# Reading a Tyrosine Helix: a Nanobody against UPF0102 Protein AN396_10760

A tyrosine on a helix gives this site its character: a broad aromatic ring with a polar tip, offering a binder both a greasy surface and a hydrogen-bonding partner. The target is UPF0102 protein AN396_10760 from unclassified *Candidatus* Epulonipiscium. Structures and outcomes alike were computed by structure prediction; none has been tested by experiment.

Target sequence: MQERKTSVEIGKYYEDVAAQFLIDKGYTILKRNYRKKYEGEIDIICQRDDNIVFVEVKYRKSVRYGFPREFITYKKQNRIITVSKYYMMEEYNYDAVYTYDVIEICNDNINHIENAFFGG

Starting nanobody: QVQLVESGGGLVQAGGSLRLSCAASGSISNILKMGWYRQAPGKQRELVAAILLTGIIKYADSVKGRFTISRDNAKNTVYLQMNSLKPGDTAVYYCNLLQLDDEDGWDYWGQGTQVTVSS

Here is the predicted structure of the unmutated complex.
């Protein structure tokens, strides 16, 4: 039996890869796909030691197109920062240490970019 | 098109071992995942073990430490070594392969092999 997968389902696969990669590196996953209506979404929120980490996952589905090394746009960064502040207000005090990371997945390569950008 | 051929299921006493094999053939391309799911009567199909990109391995909590997944890339074959089997492991076990064929994602399933663990 065979079934064609949607782009959403393939995206979920790559997010699962990123999440397991973080677990293998010693992170604890706190939340997946945290959304704030009209503000945006954070792919993975995790923790290692006392540091909260907000993670954006970037991926490609085909080796034919190569590996994009695009920076996250200023608009996207601002959305992630805004949504992260909602998360921190709902779950934490403002005193927590936190960072914004990117996980890039292309072909058989995972690149974890710690402190990819700064909030605030 | 991809065909998955499963083998190694059967009846075993609790505490015993079985080794499942799944050979993939046909138009193999960018394999994203190969692994095993299982379904017991009246339950939803659940992940047992999978090998993902870059060799990342994922296990269900209920089998961790007892089951080991491995893959022979030359043969496009995935194996599941099942040790310390319990009656709760009784299920139909399905081989699964997810691949990219050009830009399209395709999920393939085997016919399933019955594993029955007696008390």

Residues are numbered sequentially along each chain. The tyrosine is the target's Y13. In the starting design, the binder's L32 (CDR1) and L53 (CDR2) both hydrogen-bonded to it through their backbones, and L52 and L98 lay against it. CDR3 ran beside the target's first strand, M1 to R4, where W106 covered Q2, E3 and R4. CDR2 also reached Q20 and F21 further along the helix, and the loop around D108.

## The first strand, the far loop and the helix

The first mutant was W106Y, a swap in CDR3, and its predicted affinity decreased greatly. The tryptophan had covered Q2, E3 and R4 on the target; with tyrosine, the model found no placement it could trust. Tyrosine is aromatic too, but smaller, and may cover too little of the strand. The working design kept W106.

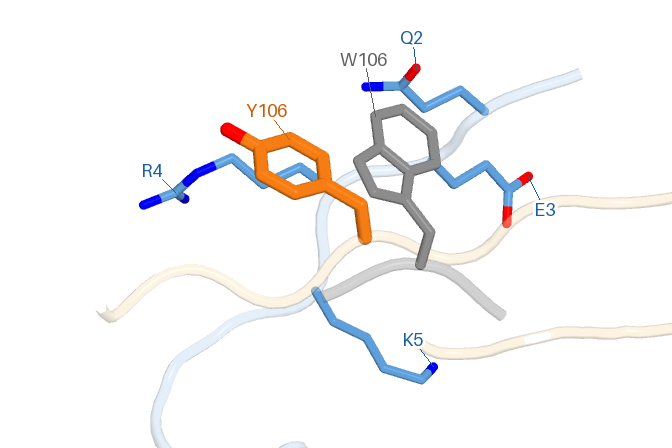
W106Y beside target residues Q2, E3, R4 and K5, with the old side chain in gray, the new one in orange and the target in blue. These views use one predicted model apiece and draw its polar contacts as dashes; some don't hold up in repeat predictions, and the text doesn't count them.

N30R, in CDR1, came next, and predicted affinity increased. N30 had made no lasting contact with the target. R30 lay against N107, and its side chain hydrogen-bonded to the backbone of K61 and N107. The longer, polar side chain probably helped by reaching a loop that asparagine did not. R30 joined the working design.

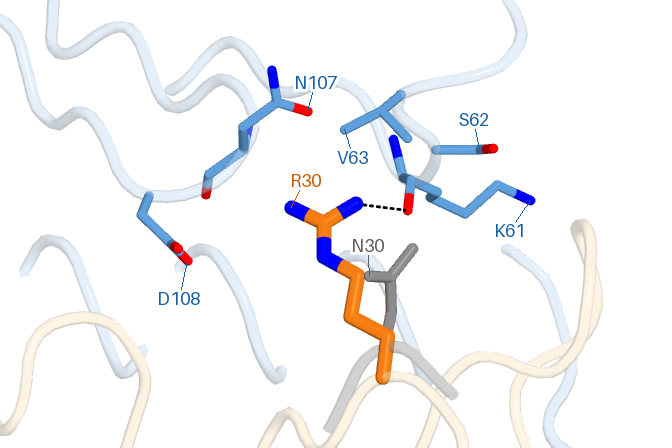
N30R near target residues K61, N107 and D108.

In the mutant L32K, also in CDR1, predicted affinity decreased greatly. L32 had rested on Y13 and hydrogen-bonded to it through its backbone; with lysine, no trustworthy placement remained. A charged side chain is likely a poor match for a spot where leucine met an aromatic ring. L32 stayed.

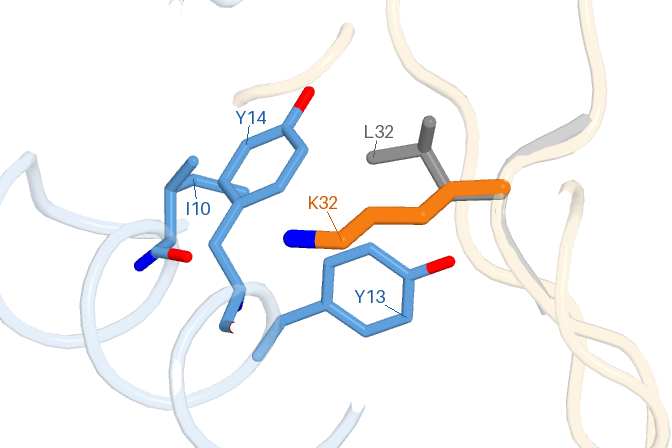
L32K, laid onto the earlier design's pose, near target residues I10, Y13 and Y14.

## CDR2 and its partners in CDR3

L53M/I57L/D104G combined two CDR2 swaps with one in CDR3, and predicted affinity decreased greatly. M53 touched V17 but lost L53's contacts with Y13 and Y14, including the backbone hydrogen bond to Y13. G104 could not keep D104's salt bridge with the target's R4, and L57 gained nothing lasting. The losses came together, so none can be blamed alone. The working design was unchanged.

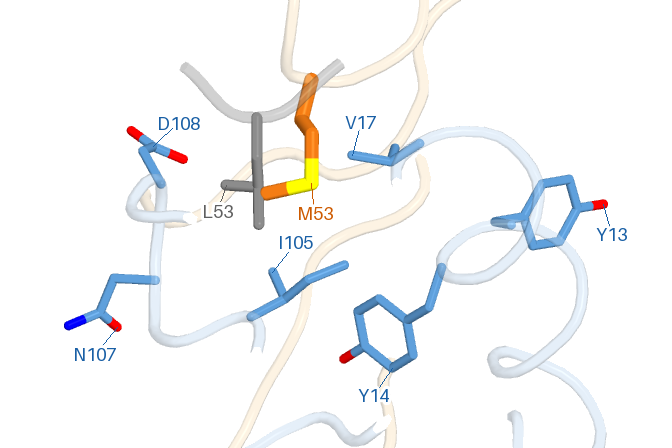
L53M near target residues Y13, Y14, V17 and D108.

Another triple mutant, T54K/G55S/D107S, paired two CDR2 swaps with one in CDR3; here predicted affinity increased. K54 formed a salt bridge with D108, where T54 had only lain against it. S55, like G55, made no lasting contact. D107 had bridged to K5 while sitting close to the like-charged E3; S107 gave up both charge interactions but kept the backbone pairing with E3 and its contact with K5. L53 also gained V17, D108 and I110. Opposite charges at K54 and D108 offer a plausible reason, though the three swaps were not separated. All three were carried forward.

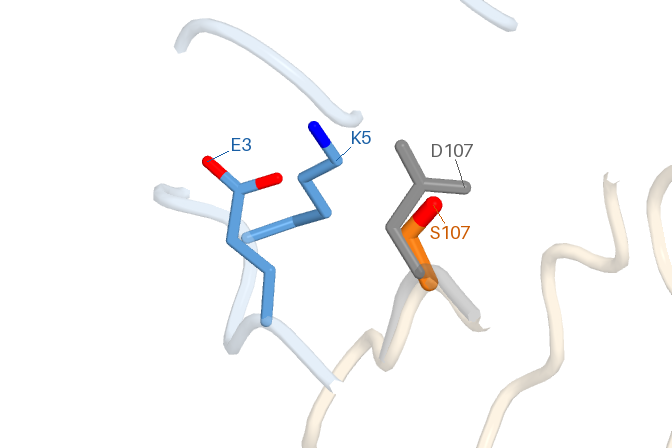
D107S beside target residues E3 and K5.

## CDR3 along the strand and helix

D104E, in CDR3, left predicted affinity essentially unchanged. Both side chains made a salt bridge with the target's R4, which fits the result: the negative charge was kept, and one extra carbon seems to matter little. D104 remained in the working design.

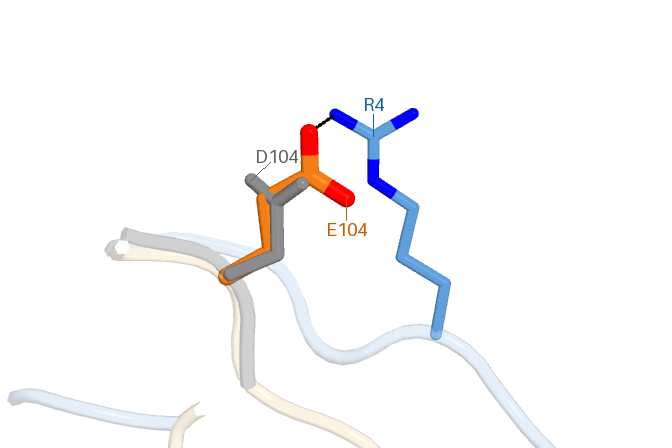
D104E facing target residue R4.

Predicted affinity also held level in L98F, another CDR3 mutant. L98 had rested on Y13; F98 kept that contact and added K5 and I10. The larger hydrophobic ring evidently fits, but its extra contacts brought no predicted gain. L98 was retained.

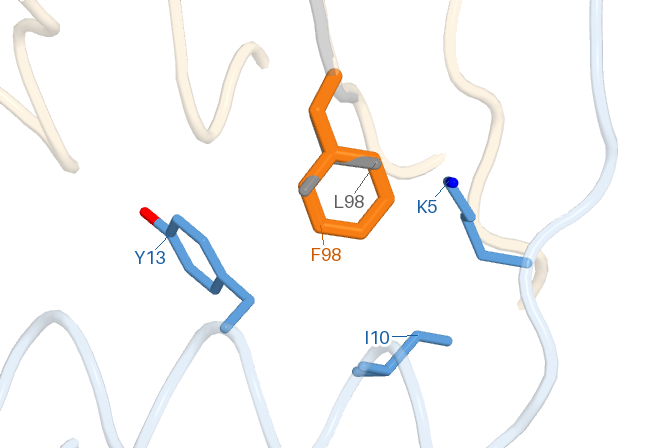
L98F among target residues K5, I10 and Y13.

With G105S, again in CDR3, there was no meaningful change in predicted affinity. Position 105 kept its backbone pairing with K5, and the serine touched I10. Elsewhere, the binder's K58 bridged to D16 but came near the like-charged R32 of the target. The preserved backbone pairing may explain the level result. The working design kept G105.

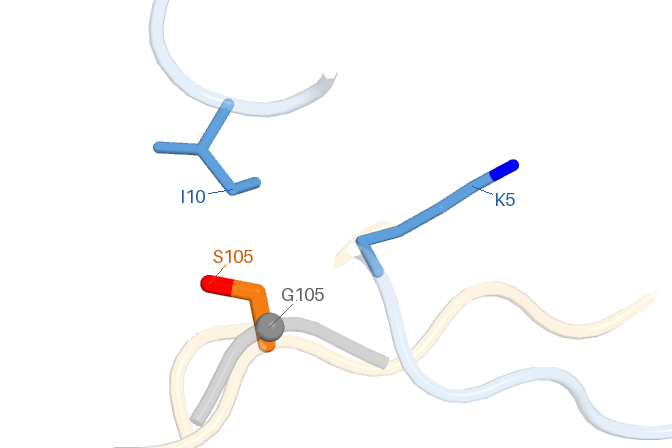
G105S near target residues K5 and I10.

## The leucines and isoleucine over the helix

L52F/I56V/S107G changed two CDR2 positions and one in CDR3, and predicted affinity decreased greatly. L52 had covered Y13 and V17, I56 had rested on Q20, and S107 had paired with E3 and touched K5. The mutant gave no dependable placement, so its contacts cannot show which swap did the damage. None was adopted.

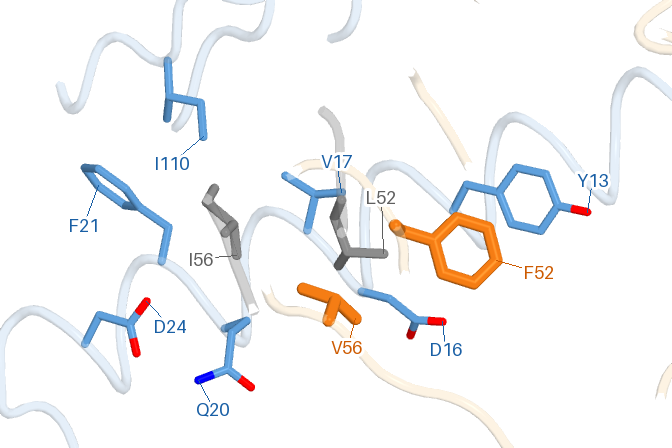
L52F and I56V over target residues Y13, V17, Q20 and F21.

For R30Q/L32V/L98V, two CDR1 swaps and one in CDR3, predicted affinity decreased plainly, though not drastically. In the working design R30 had hydrogen-bonded to N107 and bridged to D108; Q30 still reached both, but without a charge to pair with D108. V32 touched Y14 instead of Y13, while V98 stayed on Y13. L53 lost its contacts with Y13 as well. The weaker hold on Y13 may have contributed, but the swaps cannot be ranked. The working design stood.

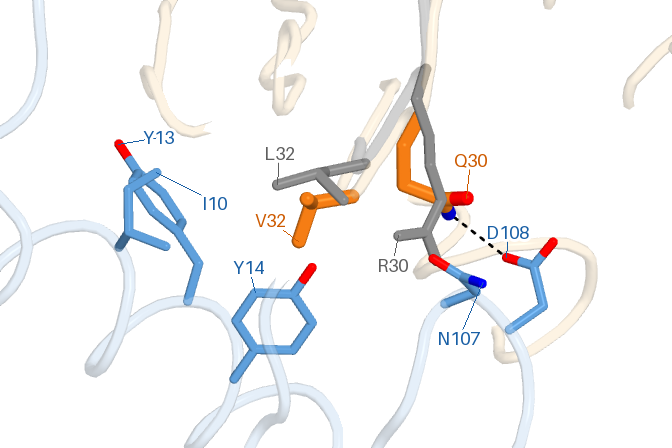
R30Q and L32V near target residues Y13, Y14, N107 and D108.

K54S/K58N/S107R, with two swaps in CDR2 and one in CDR3, brought a large decrease in predicted affinity. S54 lost the salt bridge with D108, and N58 lost K58's contact with Q20. R107 found a salt bridge with E9 and shifted its backbone pairing from E3 to R4. The new charge pair evidently did not make up for the other changes, whose separate costs are unknown. The lysines and S107 stayed.

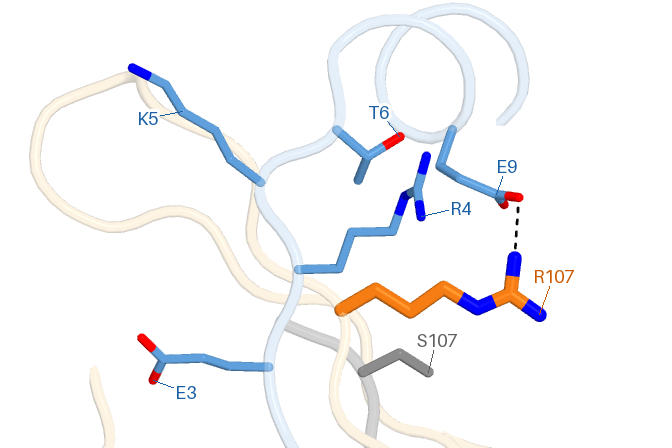
S107R near target residues E3, R4, K5 and E9.

In L32I/L53R/I56P, one CDR1 swap joined two in CDR2, and predicted affinity again decreased greatly. The whole binder shifted: I32 moved to Q20 and F21, R53 bridged to D24, and P56 lost I56's contact with Q20. Contacts with Y13 from positions 32, 53 and 98 disappeared, as did D104's bridge to R4. One new salt bridge probably could not replace so much lost surface. The mutant was set aside.

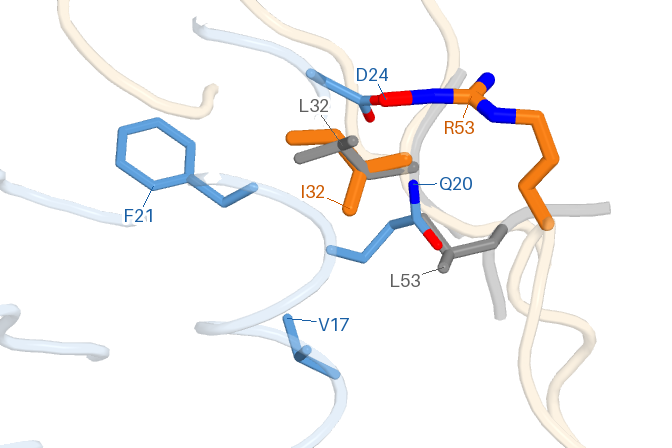
L53R and L32I near target residues V17, Q20, F21 and D24, with the old binder laid onto the new pose.

L52D/I57G/Y108T spanned CDR2 and CDR3, and its predicted affinity decreased greatly. L52 had covered Y13 and V17, Y108 had touched Q2, and I57 had made only slight contact with Q20. No reliable placement emerged. A negative charge at 52 suits a greasy patch poorly, a likely but unisolated cause. The working design did not change.

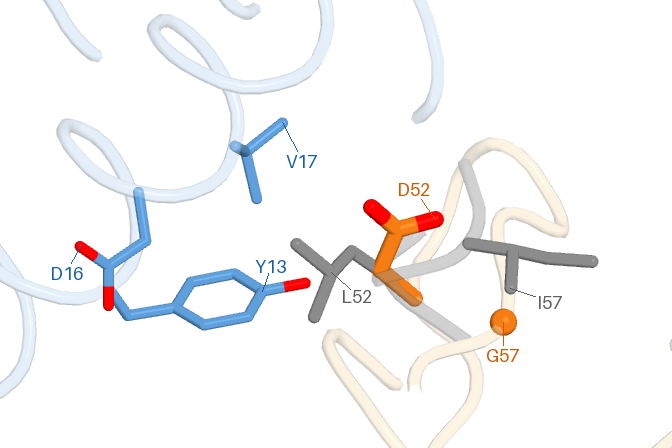
L52D and I57G near target residues Y13, D16 and V17.

L32Y tested a single CDR1 swap, and predicted affinity decreased greatly. Y32 contacted and hydrogen-bonded to Y14, but both of L32's links to Y13 were gone. The bulkier, more polar side chain probably did not fit leucine's place. L32 was kept.

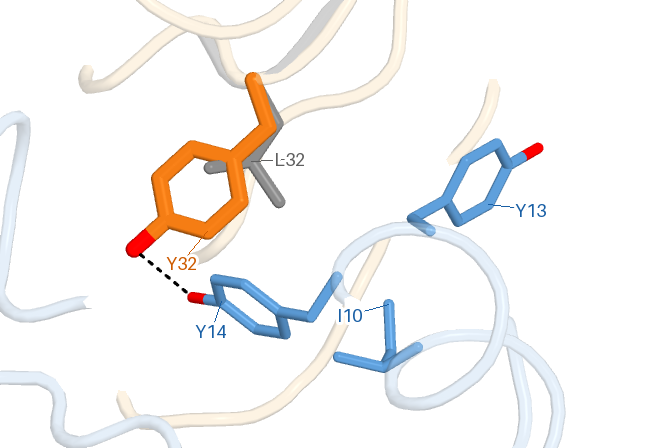
L32Y among target residues I10, Y13 and Y14.

## CDR3 from Y13 to the strand

L98I/L100F/W106L placed three swaps in CDR3, and predicted affinity decreased greatly. I98 left Y13 for a faint contact with K5, F100 moved onto K61, and L106 kept R4 but lost Q2 and E3. Leucine's smaller surface at 106 is one likely contributor among the three. The working design held.

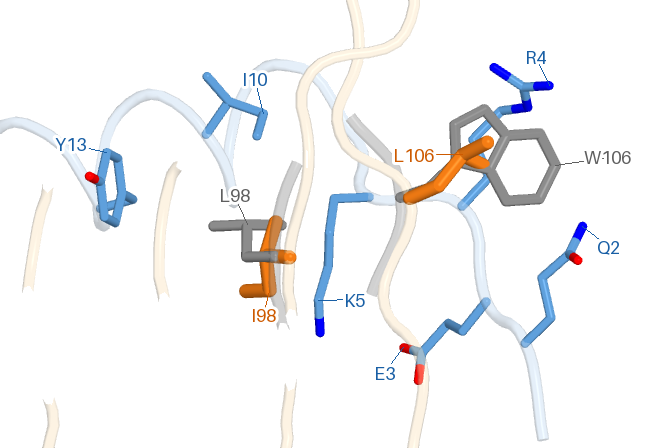
W106L and L98I near target residues Q2, E3, R4 and Y13.

I56R/K58V/W106S, two CDR2 swaps and one in CDR3, also took predicted affinity down by a large margin. I56 and K58 had both rested on Q20, and W106 on the strand; the mutant had no credible placement. Serine offers far less surface than tryptophan, but the joint test cannot assign the loss. All three original residues remained.

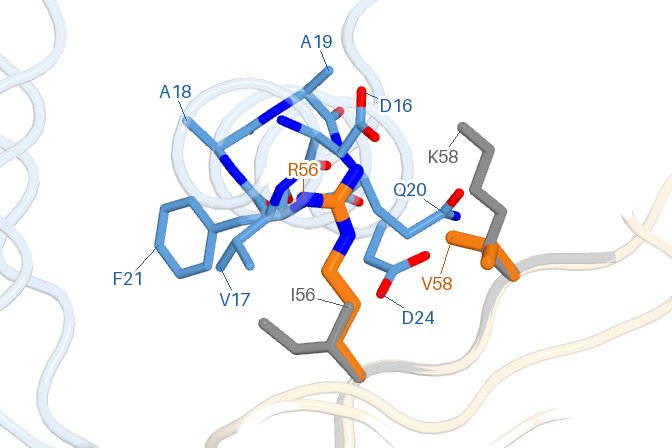
I56R and K58V, laid onto the earlier design's pose, near target residues D16, V17, Q20 and F21.

With L98S/G105A/S107G, all in CDR3, predicted affinity decreased plainly. S98 lost Y13, while A105 and G107 kept their backbone pairings with K5 and E3. W109 lost its backbone pairing with M1. Small, polar serine is a poor substitute for leucine against an aromatic ring, which may be part of the reason. The mutant was not adopted.

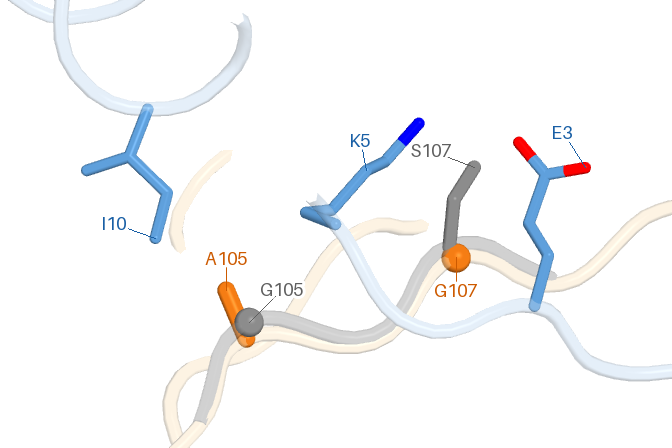
G105A and S107G beside target residues E3, K5 and I10.

Y108N, in CDR3, left predicted affinity about where it was. Both residues rested on Q2, so the aromatic ring seems dispensable here. Y108 stayed in place.

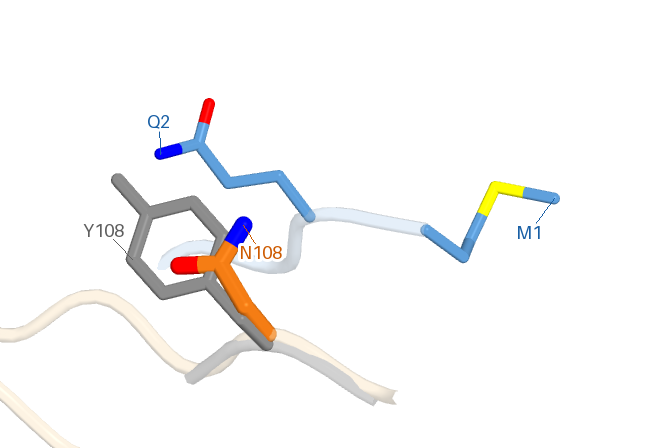
Y108N near target residues M1 and Q2.

S107A, also in CDR3, made no real difference to predicted affinity. A107 kept the backbone pairing with E3 and the contact with K5, suggesting that the serine's hydroxyl matters little. The working design retained S107.

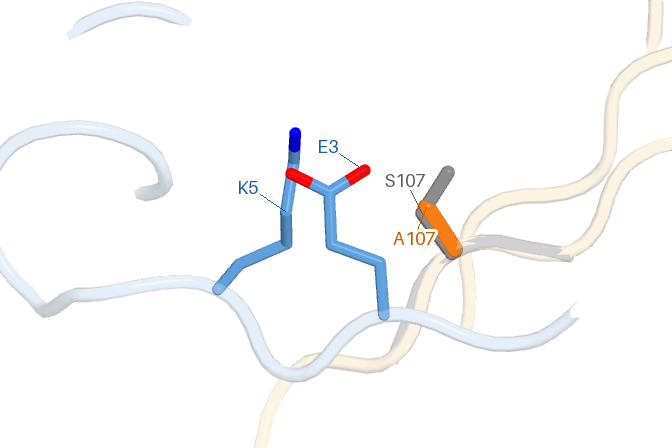
S107A beside target residues E3 and K5.

The overall best was therefore the starting nanobody with N30R/T54K/G55S/D107S, whose predicted affinity was far higher than the start's.

Final design: QVQLVESGGGLVQAGGSLRLSCAASGSISRILKMGWYRQAPGKQRELVAAILLKSIIKYADSVKGRFTISRDNAKNTVYLQMNSLKPGDTAVYYCNLLQLDDEDGWSYWGQGTQVTVSS

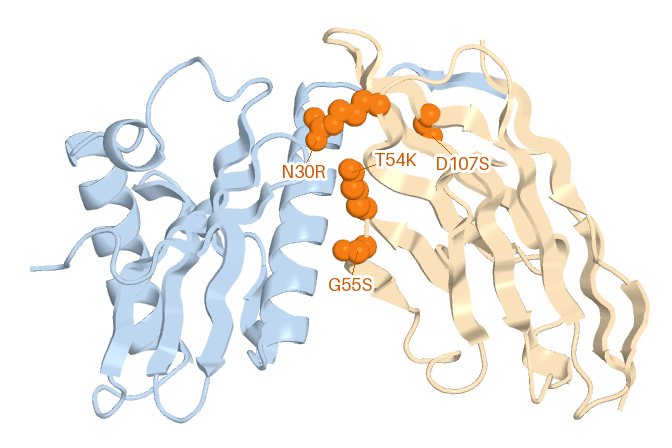
The whole final complex, with the target in pale blue, the binder in pale orange and the side chains that differ from the start as orange spheres.

## What this target wants from a binder

Around Y13, the predictions favor leucine at binder position 32: lysine and tyrosine each failed there alone, and valine and isoleucine fared poorly in combinations. They also favor keeping leucines at 52 and 53, though every swap there came with others. Position 98 wants a hydrophobic side chain that stays on Y13; phenylalanine was as good as leucine.

Along the first strand, W106 looks hardest to replace. Tyrosine alone was costly, and leucine and serine appeared only in losing combinations. A negative charge at 104 suits R4, whether from aspartate or glutamate. Position 107 seems to need its backbone pairing more than a particular small side chain, since serine and alanine did equally well. Serine at 105 and asparagine at 108 were tolerated.

Toward the far loop, arginine at 30 is favored for reaching N107 and D108, and lysine at 54 is a reasonable, less certain choice opposite D108. I56 and K58 are best left on Q20 until tested singly. The predictions advise against charge or extra bulk at 32, against shrinking W106, and against trading contact with Y13 for a new salt bridge elsewhere.